A methionine, with its flexible, sulfur-bearing side chain, lies among the helices and short loops that form this site on a DUF1311 domain-containing protein from a Paracoccaceae bacterium. The designs are helical minibinders of 65 residues. All structures and effects described here come from computational prediction, assessed at the interface, and none is measured.

Target: MKALPFILVLVSTPADAQSPLVETYRAPPDACVARAERSAELDACRSLLSDACMAGEPQGQTTTGMAMCLQAELLFWDERLNAEYRATVANLRRIDESDRAYNPEYAVREERLRDAQRAWIVFRDADCAVDHALHGGGSMRSIMAPSCLARRTFDRVKDLIHLRELMH

Starting binder: ETFRELVLRAVKRILDNGEDGDPSVMKMFKRARRKMQKSGDPGSDEVNYLFFKLMKALYKFYRFR

Computed backbone of the complex, before any changes:
Amino acid sequence: MKALPFILVLVSTPADAQSPLVETYRAPPDACVARAERSAELDACRSLLSDACMAGEPQGQTTTGMAMCLQAELLFWDERLNAEYRATVANLRRIDESDRAYNPEYAVREERLRDAQRAWIVFRDADCAVDHALHGGGSMRSIMAPSCLARRTFDRVKDLIHLRELMH
Amino acid sequence: ETFRELVLRAVKRILDNGEDGDPSVMKMFKRARRKMQKSGDPGSDEVNYLFFKLMKALYKFYRFR
């Protein structure tokens, strides 16, 4: 598996097979993110989808159900990450354009963000592979892998929101 | 040493150091240890759920540092 796109996008067909848990349980984290005025307030939102899913689904506290709920949380934050990345690219592109005539050596912000995002994808996958190896062949593996990915993806969403705050 | 035992030891170290004496972490640790000692099925859904909750609490402590 190669991390070629600069945006983390799950390859999907029409999304009904992967979407139902996200759509059912997205209201708490959506409301939480909407209330946050600063990136520091986002930590409270981190696990709201999977918590609601594990509490609400009939088998949400089985190993299979927990894995499904954590995969849904990963999808939720992945969609948000793609949106936050696009917004940050657009902001940096405008700043680069304003500098291009007089400070061309600084008109590289969008390029640096693309490089950083590519490196971050490699880091996330490698870091979560360590967690996977630490869990060996036990049934916890199916829970901890999506948990690691969701956690790292949330942290990156928070980082991009924080970066845009610094632009203001 | 199993992964579950490693997790319980790490949480115990946090609590013994007194950096954050969150009572819910201690309660979860004691419950998980009792379940591990009683379990005839160490991969059961209940044990996995408790260990997942403990791992979330552990990451909360480390992330704040």

Each round edits the binder's best design so far, called the baseline. The starting design has no reliably predicted position on the target, so its contacts are unknown.

Round 1 makes F52Q and Y59Q, replacing aromatic residues in the binder's third helix. The variant shows reduced predicted binding. It too lacks a reliable placement, so contacts cannot explain the loss.

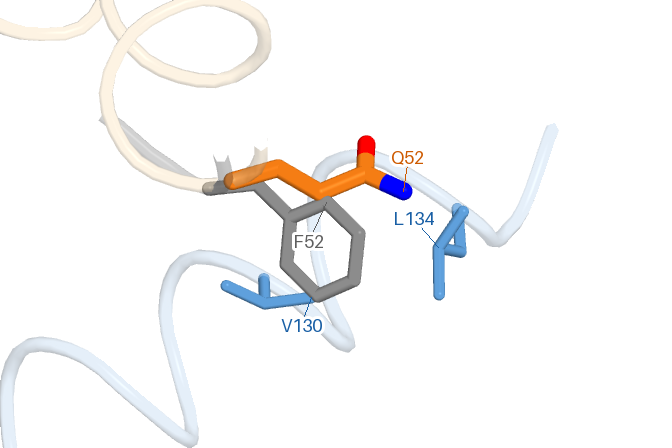
F52Q near target V130 and L134, with the old binder laid onto the new pose; in close-ups the old side chain is gray, the new orange and the target blue. Throughout, dashed lines are the polar contacts of just the one model drawn; only those that persist from model to model count as bonds in the text.

Round 2 makes D45Y in the third helix and R63W in the tail, where neither old residue has a known partner. Placed in the baseline, the pair shifts predicted binding unfavorably. Trading charges for rings leaves the binder's position unresolved.

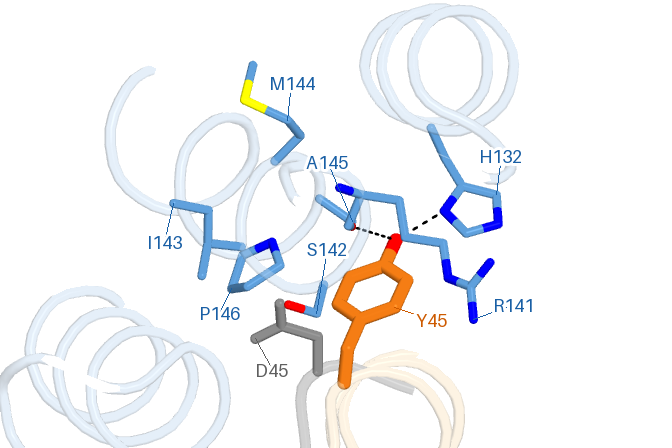
D45Y with target H132 and R141 through P146, the old binder laid onto the new pose.

Round 3 makes N48L and Y59E, at third-helix positions with no assigned contacts. This binder is a stronger predicted hit and becomes the baseline. L48 rests against target T63 and M140, and E59 forms a salt bridge with target R46. A hydrophobic contact and a charge pair may together fix the helix in place, though their shares cannot be separated.

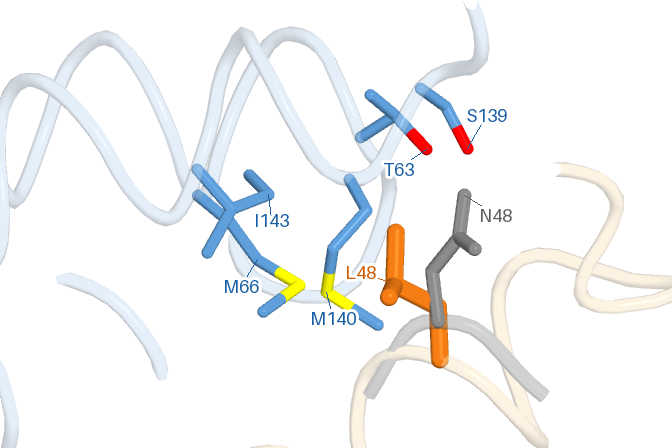
N48L with target T63, M66, S139, M140 and I143.

Round 4 makes G21A in a loop and K60R in the third helix; neither old residue keeps a target contact. The modelled interaction suffers greatly, and the binder's placement becomes uncertain again. Glycine permits backbone angles that alanine resists, so loop strain is possible, but the contacts offer no explanation.

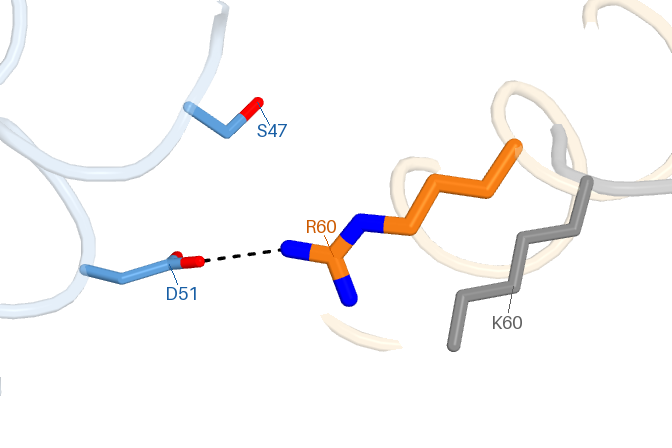
K60R with target S47 and D51.

Round 5 makes M36L and E59D. Binder M36, in the second helix, leans on target M140, while E59 pairs with target R46. The variant shows sharply reduced predicted binding and cannot be placed reliably. Both edits preserve chemical character but shorten the side chain, so either may fall short of its partner.

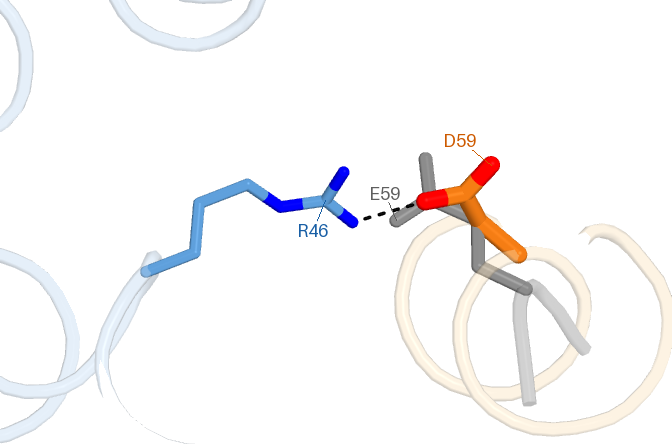
E59D with target R46.

Round 6 makes Q37I and K60R. Binder Q37, in the second helix, grazes target L134 and H135, while K60 has no lasting partner. The pair shifts predicted binding favorably and joins the baseline. I37 makes the same light contacts, perhaps suiting the target's leucine better than an amide does, and R60 stays unpartnered. Since K60R is tolerated here, G21A is the likelier cause of the loss in round 4.

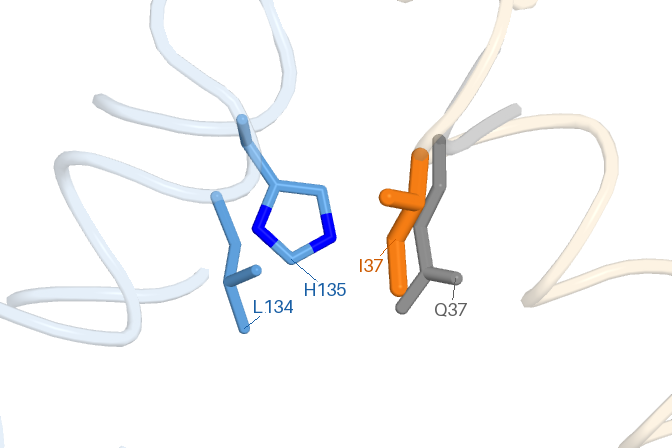
Q37I with target L134 and H135.

Round 7 makes L48V and Y49V. Binder L48 contacts target T63 and M140, and Y49 covers target M54, Q61 and M66. This binder is a weaker predicted hit than the baseline. V48 keeps its partners, but V49 reaches only M66. New contacts with target M140 and H135 appear elsewhere, while those with T62 and D51 vanish. Valine probably covers too little surface, and it also favors helices less.

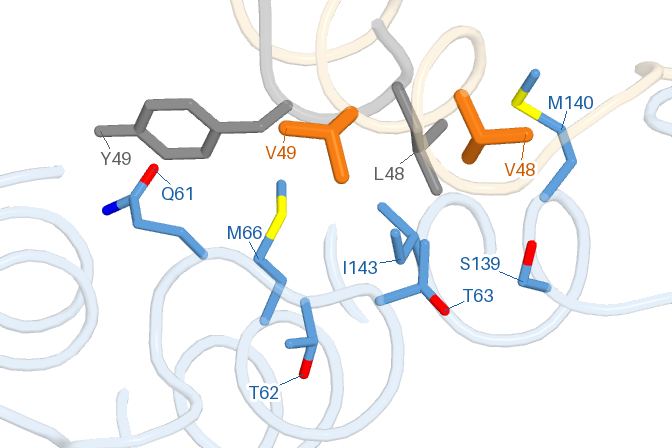
L48V and Y49V with target Q61, T62, T63, M66, S139, M140 and I143.

Round 8 makes F3I and M55Y. Binder F3, in the first helix, has no steady target contact; M55, in the third, lies against target M144. The modelled interaction suffers. Y55 keeps M144, I3 stays off the target, and contacts with target I143 and S47 appear elsewhere, so the contacts leave the loss unexplained.

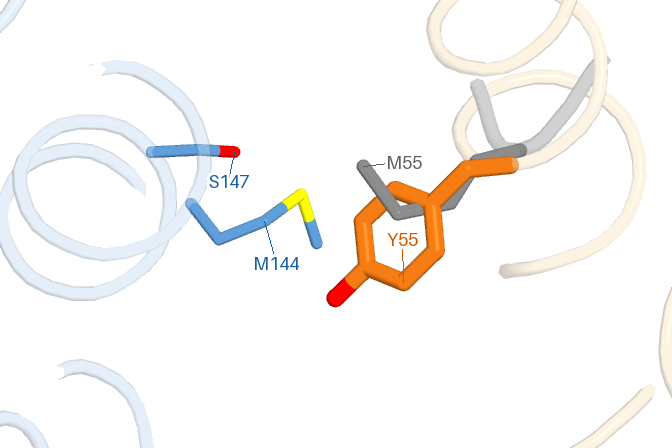
M55Y with target M144 and S147.

Round 9 makes L48Q and K53R. Binder L48 rests on target T63 and M140, and K53 forms a salt bridge with target D51. The variant shows essentially unchanged predicted binding, and the baseline stays. R53 preserves the bridge, while Q48 keeps M140 and hydrogen-bonds to target T63 and S139. Where hydroxyls border a methionine, polar bonds may compensate for lost hydrophobicity.

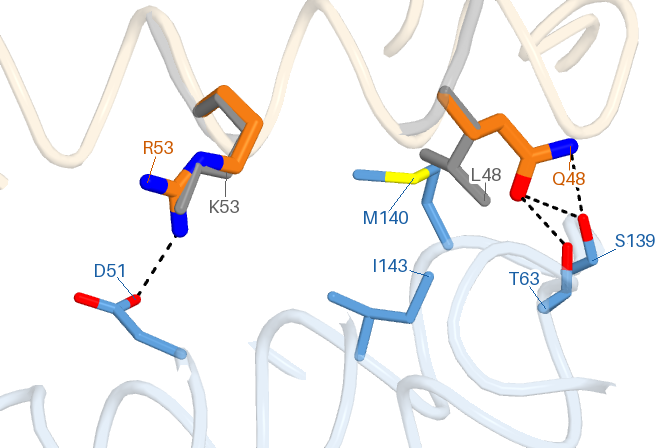
L48Q and K53R with target D51, T63, S139, M140 and I143.

Round 10 makes G43I and M55Y. Binder G43 is a loop residue without a target partner, and M55 touches target M144. The pair shifts predicted binding unfavorably. I43 brushes target S139, Y55 retains M144, and binder E59 gains a salt bridge with target R151. A branched side chain in the loop might cost more than these contacts return.

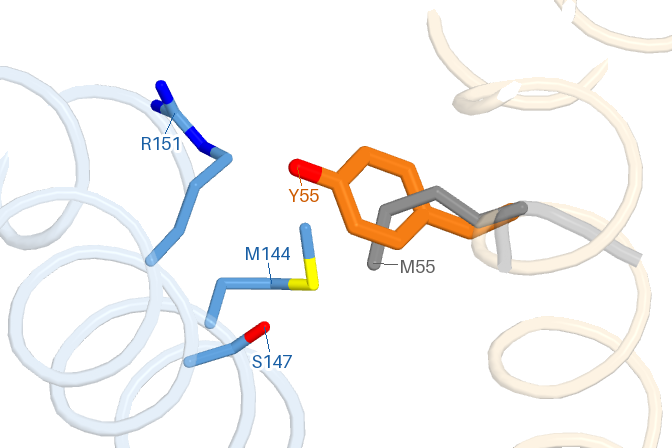
M55Y with target M144, S147 and R151.

Round 11 makes F51L and E59R. Binder F51 presses against target M140, and E59 pairs with target R46. This binder is a far weaker predicted hit. L51 only skims M140, while R59 loses the salt bridge and lies against the equally positive target R151. Charge repulsion and thinner packing are both plausible causes.

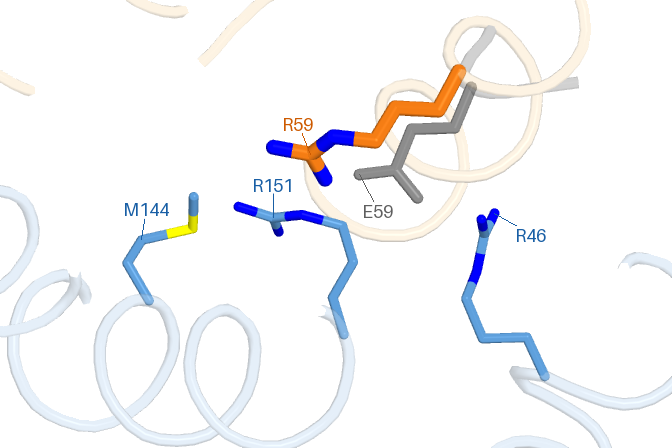
E59R with target R46, M144 and R151.

Round 12 makes A10L in the first helix and G43I in the loop, where neither old residue holds the target. The modelled interaction suffers. The new residues make no steady target contacts either. G43I has now accompanied two losses, hinting that this loop prefers glycine, although A10L could also crowd the binder's fold.

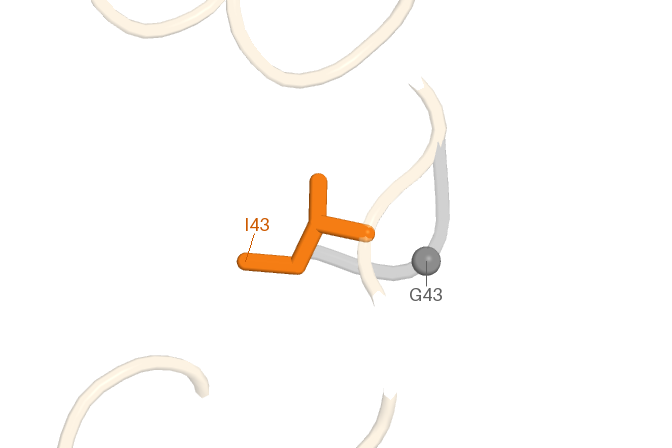
G43I, with no target residue close enough to draw.

Round 13 makes M55Y and F61K. Binder M55 contacts target M144, while F61, late in the third helix, has no target partner. The variant shows improved predicted binding and becomes the baseline. Y55 keeps M144 and now hydrogen-bonds to target R151; K61 remains free. Binder F52 gains target M140 and M144, and E59 settles against R151, although bonds to target T63 and D51 are lost.

Tyrosine seems suited to a spot between a methionine and an arginine, offering a ring to one and a hydroxyl to the other. Yet it lacked that hydrogen bond in rounds 8 and 10, so its value appears to depend on the accompanying edit.

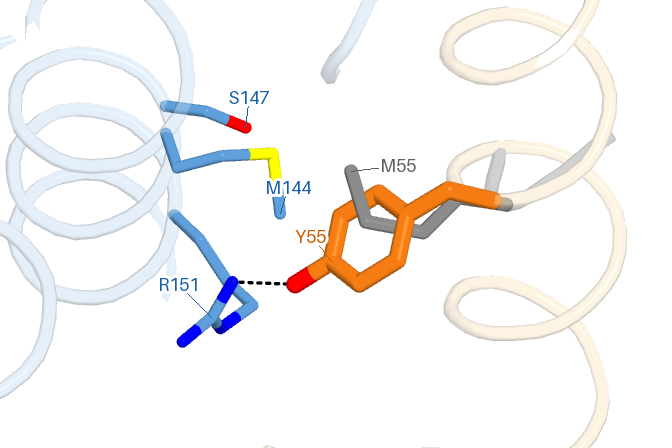
M55Y with target M144, S147 and R151.

Round 14 makes M28L and K35L, at second-helix positions without steady target contacts. The pair leaves predicted binding about where it was and is not kept. Neither leucine engages the target, which probably explains the tolerance.

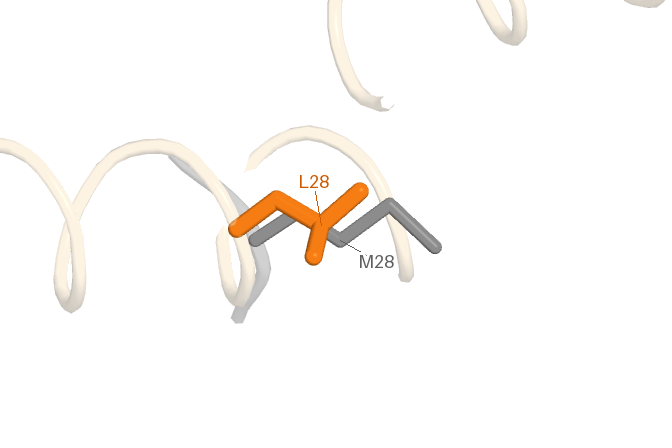
M28L, with no target residue close enough to draw.

Round 15 makes R33K and R63G. Binder R33, in the second helix, lightly touches target M144; R63, in the tail, forms a salt bridge with target D155 despite lying near target R46. This binder is a weaker predicted hit. Neither replacement holds the target, and binder F52 loses target M140. The missing tail bridge is a likely contributor, though R33K may share the cost.

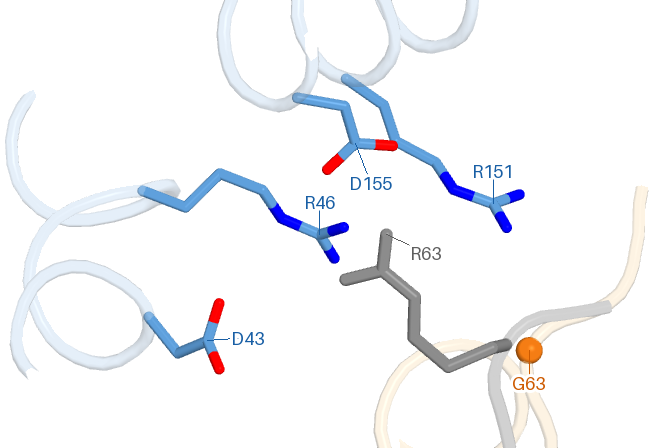
R63G with target D43, R46, R151 and D155.

Round 16 makes F51Y and R60F. Binder F51 lies against target M140, and R60 by now hydrogen-bonds to target S47 while sitting near the like charge of target R46. The modelled interaction is largely unaffected, and the baseline stays. Y51 preserves the ring contact with M140, and F60 rests on target D43. Relief of repulsion may offset the lost hydrogen bond.

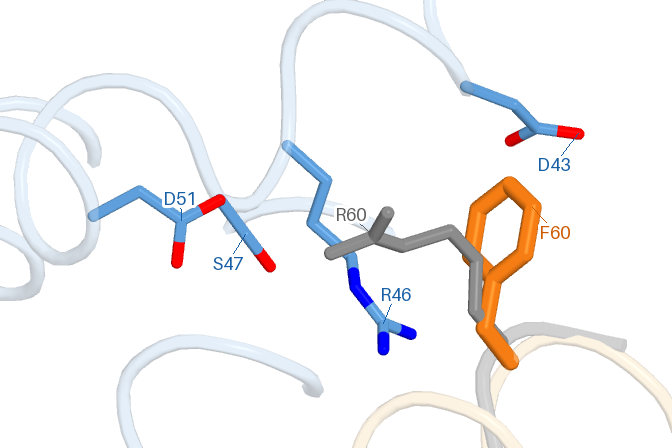
R60F with target D43, R46, S47 and D51.

The best design overall comes from round 13 and carries Q37I, N48L, M55Y, Y59E, K60R and F61K. Its predicted binding is far better than the start's, and its interface is modelled with confidence.

Final binder: ETFRELVLRAVKRILDNGEDGDPSVMKMFKRARRKMIKSGDPGSDEVLYLFFKLYKALERKYRFR

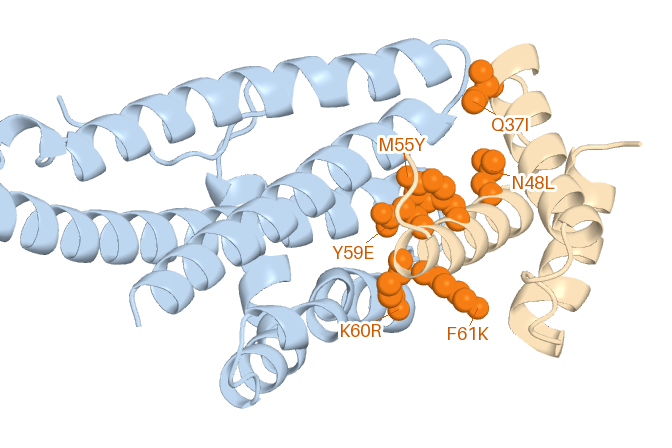
The final complex, with the target pale blue, the binder pale orange and side chains that differ from the start as orange spheres.

The predictions favor a third helix that lays large side chains across the target's methionines. Binder F52 is central, touching target M54, M66, L70, M140, I143, M144 and S147, with Y49 alongside. Target M140 is also covered by binder M36, an aromatic ring at position 51, and leucine or glutamine at 48. Binder I37 meets target L134 and H135, and Y55, in the company of K61, links target M144 and R151.

Around this patch, the predictions favor complementary charges: glutamate at binder position 59 for target R46 and R151, arginine at 63 for target D155, and arginine at 65, never varied here, for target D127 and D131. Binder positions 28, 35 and 60 appear permissive. Because the edits come in pairs, the cautions are inferences: avoid shortening binder residues 36, 49 and 51, shortening or reversing the charge at 59, removing the arginine at 63, or replacing the loop glycines at 21 and 43.